Learning to design a minibinder for dUTPase

The target is dUTPase, with this sequence: MELTKLFDVQAGLKKHIGYKGKDKFSKMMLAMLVEFMECANDWRGFKYWSENPKPKKTLLEEYVDGLHFVLETGLDMLENGDIRILPKYAAAYQSSYEKGDKQIIRQYKQLTHTALYIDREAEVGANHLDAEYGELIGQYLYLGSLLGFTEEQIEQAYMEKNKVNHQRQENGY

The minibinder starts as: MSDKIELEREGYRVIARKGNFIAYVNLIDGVIVVYDEAEKEATEEIIKKAKELAKEAAEIGKELSKKLR

Predicted starting complex, target first:
Amino acid sequence: MELTKLFDVQAGLKKHIGYKGKDKFSKMMLAMLVEFMECANDWRGFKYWSENPKPKKTLLEEYVDGLHFVLETGLDMLENGDIRILPKYAAAYQSSYEKGDKQIIRQYKQLTHTALYIDREAEVGANHLDAEYGELIGQYLYLGSLLGFTEEQIEQAYMEKNKVNHQRQENGY
Amino acid sequence: MSDKIELEREGYRVIARKGNFIAYVNLIDGVIVVYDEAEKEATEEIIKKAKELAKEAAEIGKELSKKLR
């Protein structure tokens, strides 16, 4: 997946919103964690008590909501000096592993762990977190593949959601 | 700076450098993240070398365990 254009589009939304509070990073990291869990709730596969734990039709939309925050995290980390450069490209190179509910559950947990690690390290002023951000965005893109989405589906859904978000900001959302 | 791609393994993570940091590989998730656009063509080579490094590290660990017993 080409990441440069996604970061460029996300940077436009970041500038359009224009939030200048010093607490932005803390709020954004929590919002990202919330979106990870909302995505899991749309996936539904962890609901062992349900008779029909099948994904909701809105799963791709919730996945893209999380992607917005993952991209925003990279932009803020770059601006704050936590990383030196944004990644340009990412690809899944493994297709032979079993892609079951167990792996998807593990992926949501790994994303949470990575996000919390980044949040803590940035809070204490760590720098050179380039590999850790690479891990976060790589883990998130792998989740998309595990959920059955192509890079094209994700990109198209992201671009459509970004248009809606711009319209909401212009209307006072 | 070196023209060679150098790999450093940290558990499931592989960090690729060509002087500077150019890529990250997650060996468990099977994902590569590329930081230098010029190294996009080397993605398959980086992945292949990362897997070879992981195998070599596992073999060395086995040999050391046998000798320390």
């Amino acid at each position: 997946m080409e990441l440069t254009k996604l970061f460029d589009v996300q940077a436009g939304l970041k500038k359009h919103i224009g939030y200048k509070g010093k607490d932005k990073f803390s709020k954004m990291m929590l919002a990202m964690l919330v979106e990870f869990m909302e995505c899991a709730n749309d996936w539904r596969g962890f609901k062992y008590w349900s008779e029909n734990p099948k994904p909701k039709k809105t799963l791709l939309e919730e996945y893209v909501d999380g992607l917005h925050f993952v991209l925003e995290t990279g932009l803020d980390m770059l601006e704050n000096g936590d990383i030196r450069i944004l990644p340009k490209y990412a690809a899944a190179y493994q297709s032979s592993y079993e892609k079951g509910d167990k792996q998807i559950i593990r992926q949501y947990k790994q994303l949470t762990h990575t996000a919390l690690y980044i949040d803590r390290e940035a809070e204490v002023g760590a720098n050179h977190l380039d590999a850790e951000y690479g891990e976060l965005i790589g883990q998130y893109l792998y989740l998309g593949s595990l959920l059955g989405f192509t890079e094209e589906q994700i990109e198209q859904a992201y671009m459509e959601k970004n248009k809606v978000n711009h319209q909401r900001q212009e209307n006072g959302y | 700076m070196s023209d060679k791609i150098e790999l450093e393994r940290e558990g499931y993570r592989v960090i690729a450098r060509k002087g500077n940091f150019i890529a990250y590989v997650n060996l468990i998730d099977g994902v590569i993240v590329v930081y230098d656009e010029a190294e996009k063509e080397a993605t398959e080579e980086i992945i292949k070398k990362a897997k070879e490094l992981a195998k070599e590290a596992a073999e060395i660990g086995k040999e050391l365990s046998k000798k320390l017993r």

All structures and binding outcomes here are computed, not measured.

Is a binder with Glu37 to Ser, Glu41 to Lys and Ala42 to Ser better than the starting design? Yes, it is predicted to be far better. Ser42 hydrogen-bonds to target Thr4 and Lys88, where alanine had no lasting contact. Ser37 removes a negative charge near target Glu2, while Lys41 only grazes target Lys88. New bonds and less repulsion plausibly help, but the binder also shifts, and no single mutation can take credit. This candidate becomes the parent sequence.

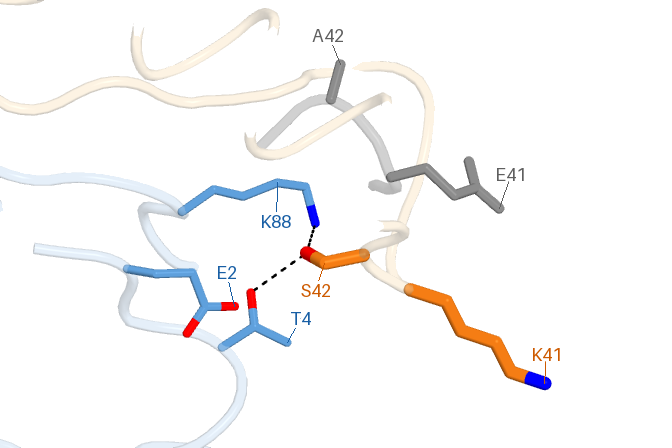
Ala42 to Ser and Glu41 to Lys near target Glu2, Thr4 and Lys88, overlaid on the new pose, with old side chains gray, new ones orange and target residues blue. Here and below, any dashes link polar atoms that lie close in one sampled model; the description keeps to bonds found in a majority of the models.

Which binds more strongly, Tyr35 to Thr or the parent sequence? The parent, by a large predicted margin. Tyr35, on the binder's fourth strand, lies against target Ile85, Leu86, Pro87 and Asp130 and hydrogen-bonds to the backbone of Asp130 and Gly134. In a shifted pose, threonine touches target Pro87, Ala90 and Gly134 but makes neither bond, probably because it is too short.

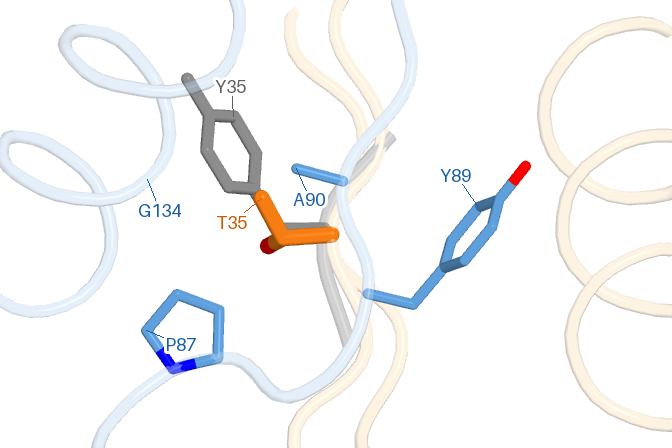
Tyr35 to Thr near target Pro87, Ala90 and Gly134, overlaid on the new pose.

Is Ala58 to Pro an upgrade or a downgrade? A large predicted downgrade. Binder Ala58 rests against target Tyr93, whereas the candidate has no reliable placement. Proline lacks a backbone amide hydrogen and probably disrupts the helix here.

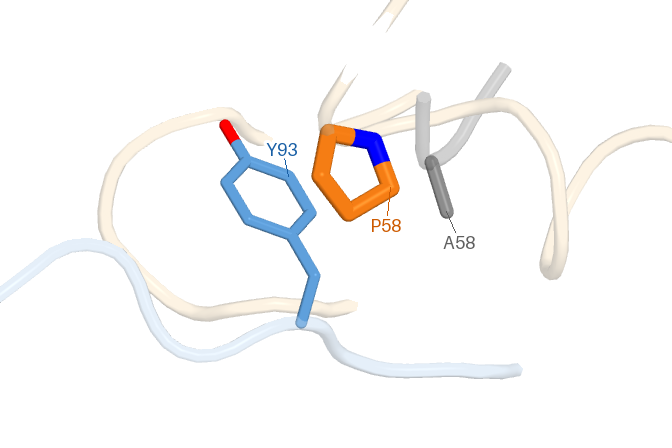
Ala58 to Pro beside target Tyr93, laid onto the parent's pose.

Do Asp3 to Glu and Ile47 to Met raise binding? They do, in the prediction. On the binder's helix, Ile47 touched only target Glu2, while the longer, flexible methionine also reaches Lys88 and Tyr89. Binder Lys51 gains a salt bridge to target Glu2. Position 3 makes no lasting contact either way, so Met47 is the likelier contributor, though it is not tested alone. Both mutations join the parent sequence.

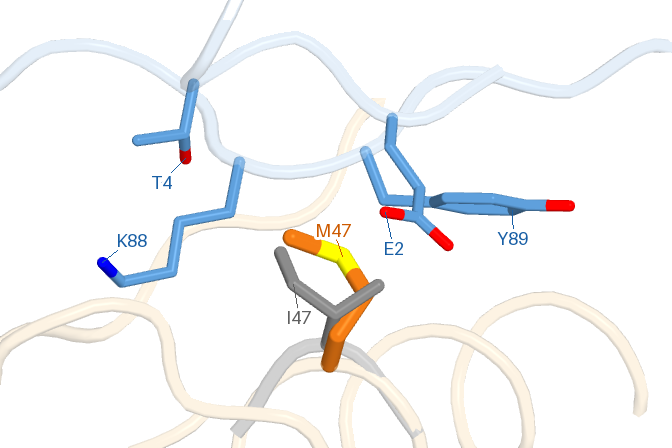
Ile47 to Met near target Glu2, Lys88 and Tyr89.

Do Val34 to Asp, Glu39 to Tyr and Lys51 to Phe make a better binder? No, a far poorer one is predicted, with no convincing complex. Binder Val34 paired its backbone with target Lys88 and Tyr89, Glu39 touched target Ile85, and Lys51 bridged to target Glu2. Aspartate suits strands poorly and phenylalanine cannot form a salt bridge, so either could contribute.

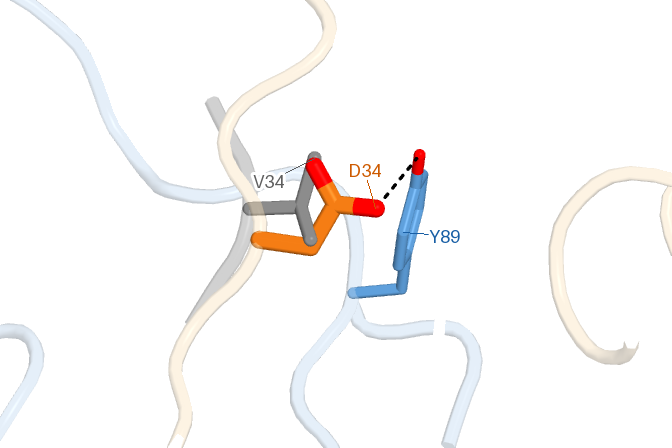
Val34 to Asp beside target Tyr89.

How does Lys62 to Glu rank against the parent sequence? The parent is expected to bind more strongly. Both side chains lean from the helix onto target Tyr93, but binder Ile28 loses its backbone hydrogen bond to target Ser95. The charge reversal may act indirectly.

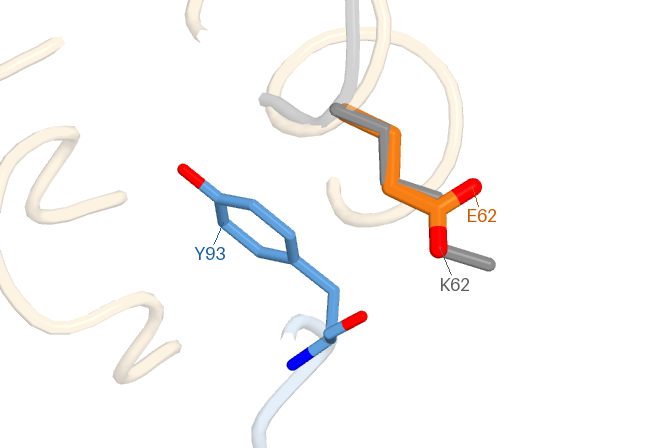
Lys62 to Glu beside target Tyr93.

Is Arg13 to Tyr with Asn26 to Lys a step up or down? A long step down in predicted binding, with no dependable pose. Arg13, on the binder's second strand, formed salt bridges with target Glu132 and Glu135, and Asn26, on its third, hydrogen-bonded to that same Glu135. Disturbing this network is a likely cause.

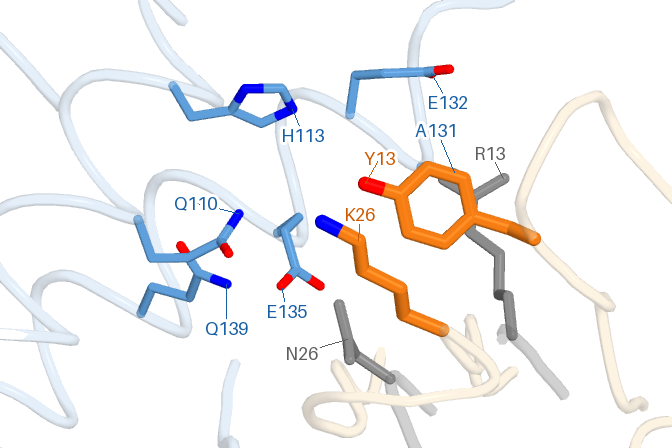
Arg13 to Tyr and Asn26 to Lys near target Ala131, Glu132 and Glu135.

Do Ala54 to Thr and Ser65 to Asn strengthen binding? No, they sharply lower predicted binding. Thr54 still touches target Tyr89, and Asn65 still hydrogen-bonds to target Tyr93, so the contacts do not explain it. Both new residues are generally poor helix formers, which may matter.

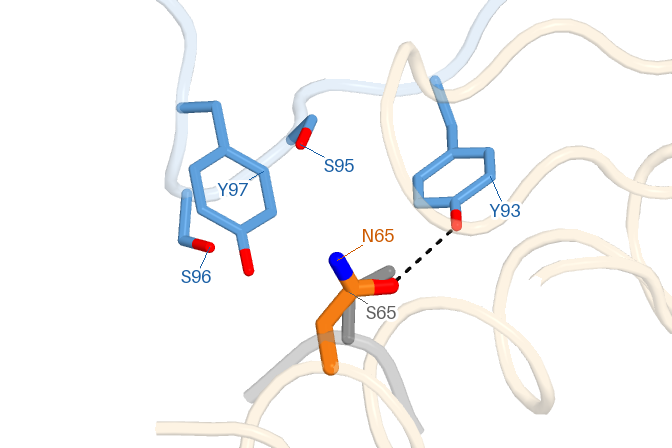
Ser65 to Asn near target Tyr93 and Ser95.

Is the candidate with Ile28 to Glu, Asp36 to Arg and Lys41 to Arg a better binder? No, it is modelled as much poorer. Arg36 puts a positive charge beside target Lys88, where aspartate was complementary, and binder Tyr12 loses hold of target Glu135. These costs may outweigh Glu28's added backbone hydrogen bond to target Arg106. Arg41 makes no lasting contact.

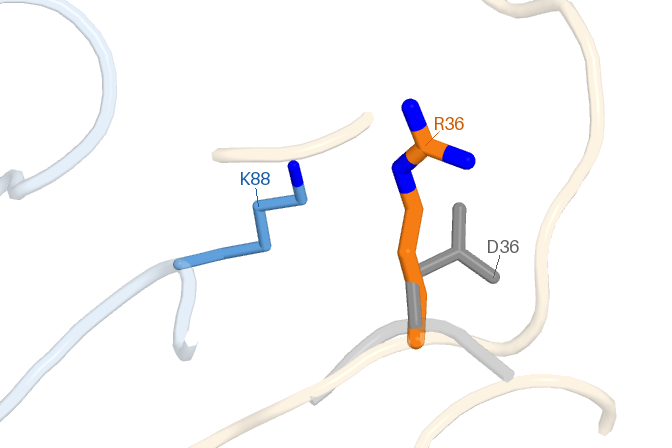
Asp36 to Arg beside target Lys88.

Which binds more tightly, the parent sequence or a candidate with Arg13 to Lys, Asn26 to Glu and Val33 to Thr? Predictions strongly favor the parent, and leave the candidate's placement uncertain. Lysine keeps the charge facing target Glu132 and Glu135, but Glu26 may repel the latter. Thr33 brings a polar group to where valine nestled against target Pro87 and Gly134.

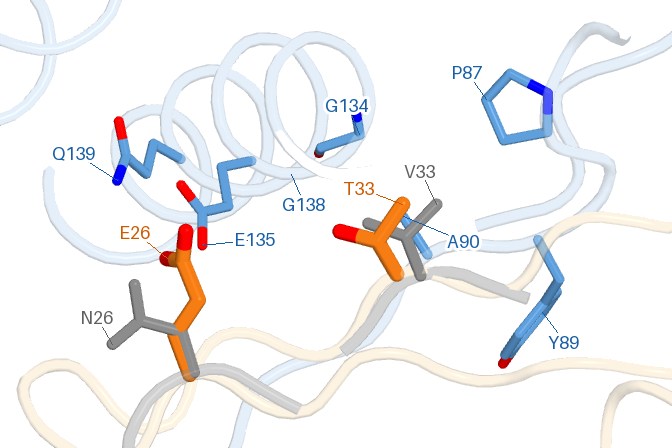
Val33 to Thr and Asn26 to Glu near target Pro87, Gly134 and Glu135, laid onto the parent's pose.

Are Asp29 to Tyr, Tyr35 to His and Lys62 to Leu an upgrade or a downgrade? A steep computed downgrade. Tyr29 trades a hydrogen bond to target Gln139 for one to Gln110 and adds packing, while Leu62 stays against target Tyr93. However, His35 loses target Leu86 and both bonds to the target backbone, and binder Tyr12 releases target Glu135. Shortening residue 35 again looks costly.

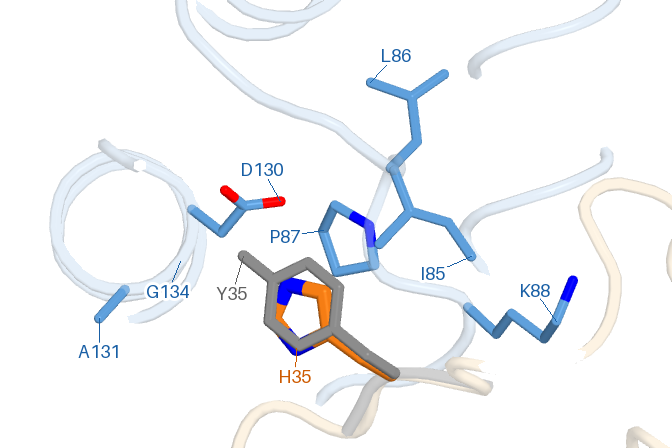
Tyr35 to His near target Ile85, Leu86, Pro87 and Asp130.

Do Val25 to Tyr, Ser37 to Tyr and Met47 to Arg raise binding? They do not; predicted binding falls greatly, and no clear pose emerges. Binder Val25 and Ser37 only brushed target Tyr93 and Ile85, respectively, yet may lack room for rings. Arg47 could attract target Glu2 but also repel target Lys88.

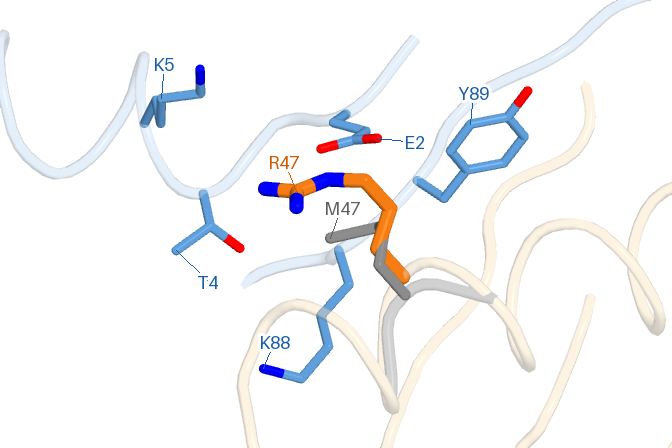
Met47 to Arg near target Glu2, Lys88 and Tyr89, laid onto the parent's pose.

Is the binder better with Ile28 to Leu, Val34 to Ser and Gly61 to Leu? No, it is predicted to be far weaker and cannot be placed reliably. All three original residues bonded through their backbones: Ile28 to target Ser95, Val34 to target Lys88 and Tyr89, and Gly61 to target Tyr93. Serine may loosen the strand, and Leu61 may crowd that last contact.

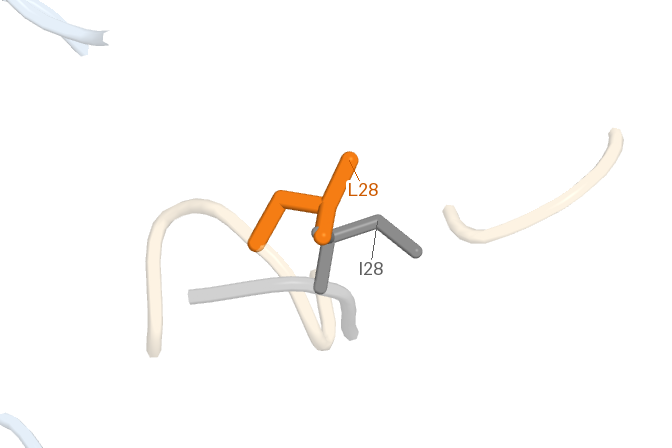
Ile28 to Leu, laid onto the parent's pose, with no target residue close enough to draw.

Which binds more strongly, Glu39 to Asn or the parent sequence? The candidate is predicted to be stronger. This loop position touches target Ile85 either way. Binder Ile32 gains contact with target Ala91, while Met47 loses target Tyr89 and Lys51 loses its bridge to target Glu2. Removing a negative charge may help, but the contacts give no clear explanation. Asn39 joins the parent sequence.

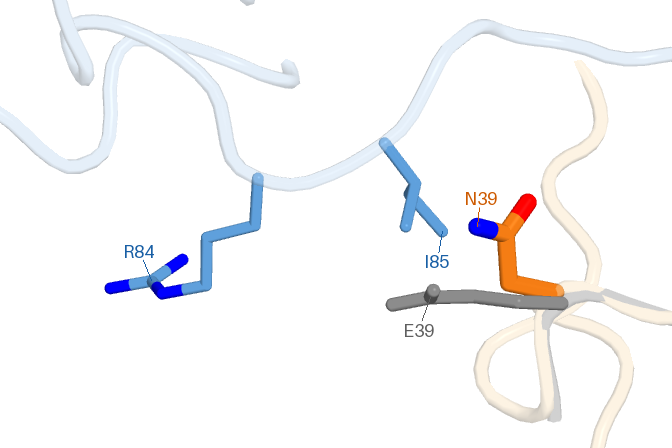
Glu39 to Asn near target Arg84 and Ile85.

Is Asn26 to Thr with Asp36 to Pro an upgrade or a downgrade? A large predicted downgrade, without a trustworthy pose. Threonine may not reach target Glu135 as asparagine did. Proline removes the acid beside target Lys88 and may distort the binder's fourth strand.

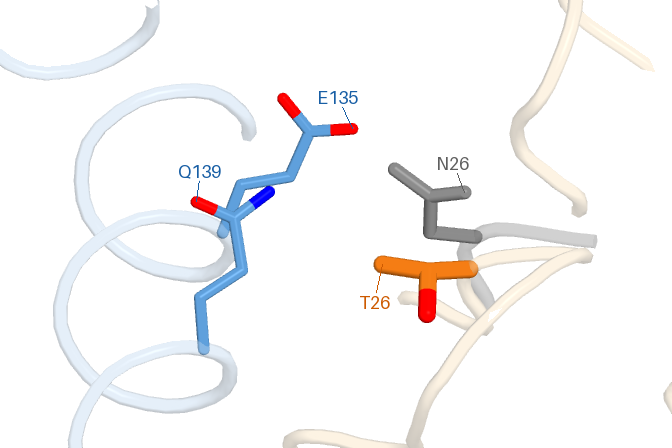
Asn26 to Thr near target Glu135 and Gln139.

Do Val34 to Leu, Tyr35 to Thr and Ala54 to Val increase binding? No, computed binding drops steeply. Leu34 keeps the strand pairing, and Val54 still meets target Tyr89. Thr35 loses target Leu86 and Asp130, and binder Lys51's restored salt bridge does not compensate. Thr35 is the main suspect, having also fared badly alone.

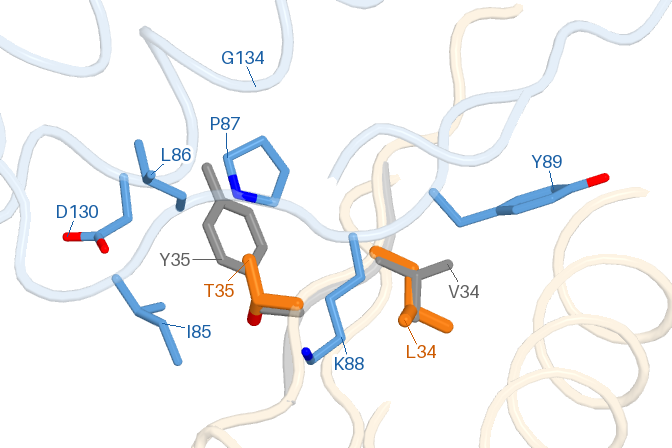
Tyr35 to Thr and Val34 to Leu near target Leu86, Pro87, Tyr89 and Asp130.

The best design carries Asp3 to Glu, Glu37 to Ser, Glu39 to Asn, Glu41 to Lys, Ala42 to Ser and Ile47 to Met. Its interface is confidently modelled, and it is predicted to bind far better than the start.

Its sequence is: MSEKIELEREGYRVIARKGNFIAYVNLIDGVIVVYDSANKKSTEEIMKKAKELAKEAAEIGKELSKKLR

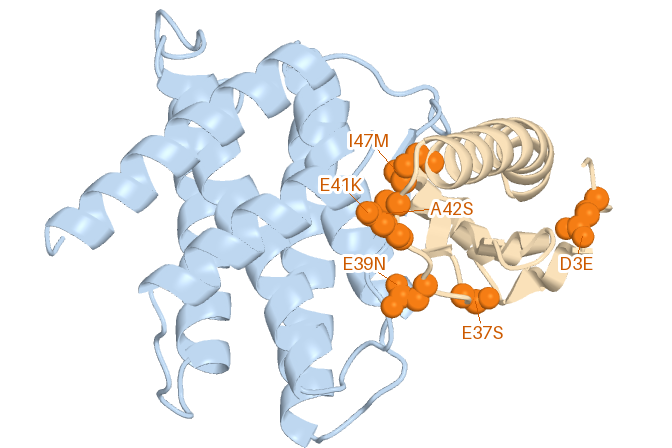
The final complex, with the target pale blue, the binder pale orange and mutated side chains as orange spheres.

Against this target, the predictions favor a binder strand, Gly30 to Val34, that pairs with the target backbone between Lys88 and Tyr93 and offers nonpolar side chains at 31 to 33. Binder position 35 prefers tyrosine, which covers target Ile85 to Pro87 and reaches the Asp130 backbone. Binder Tyr12, Arg13 and Asn26 supply hydrogen bonds and positive charge to the acidic patch of target Glu132 and Glu135.

Near target Glu2, Thr4, Ile85 and Lys88, the favored binder has neutral polar residues at 37, 39 and 42 and methionine at 47, though only Asn39 is tested alone. The predictions argue against shortening Tyr35, proline at 58 and glutamate at 62. More tentatively, since these come in combination, they discourage polar residues at 33 and 34, bulk at 61, and like charges facing target Lys88 or Glu135.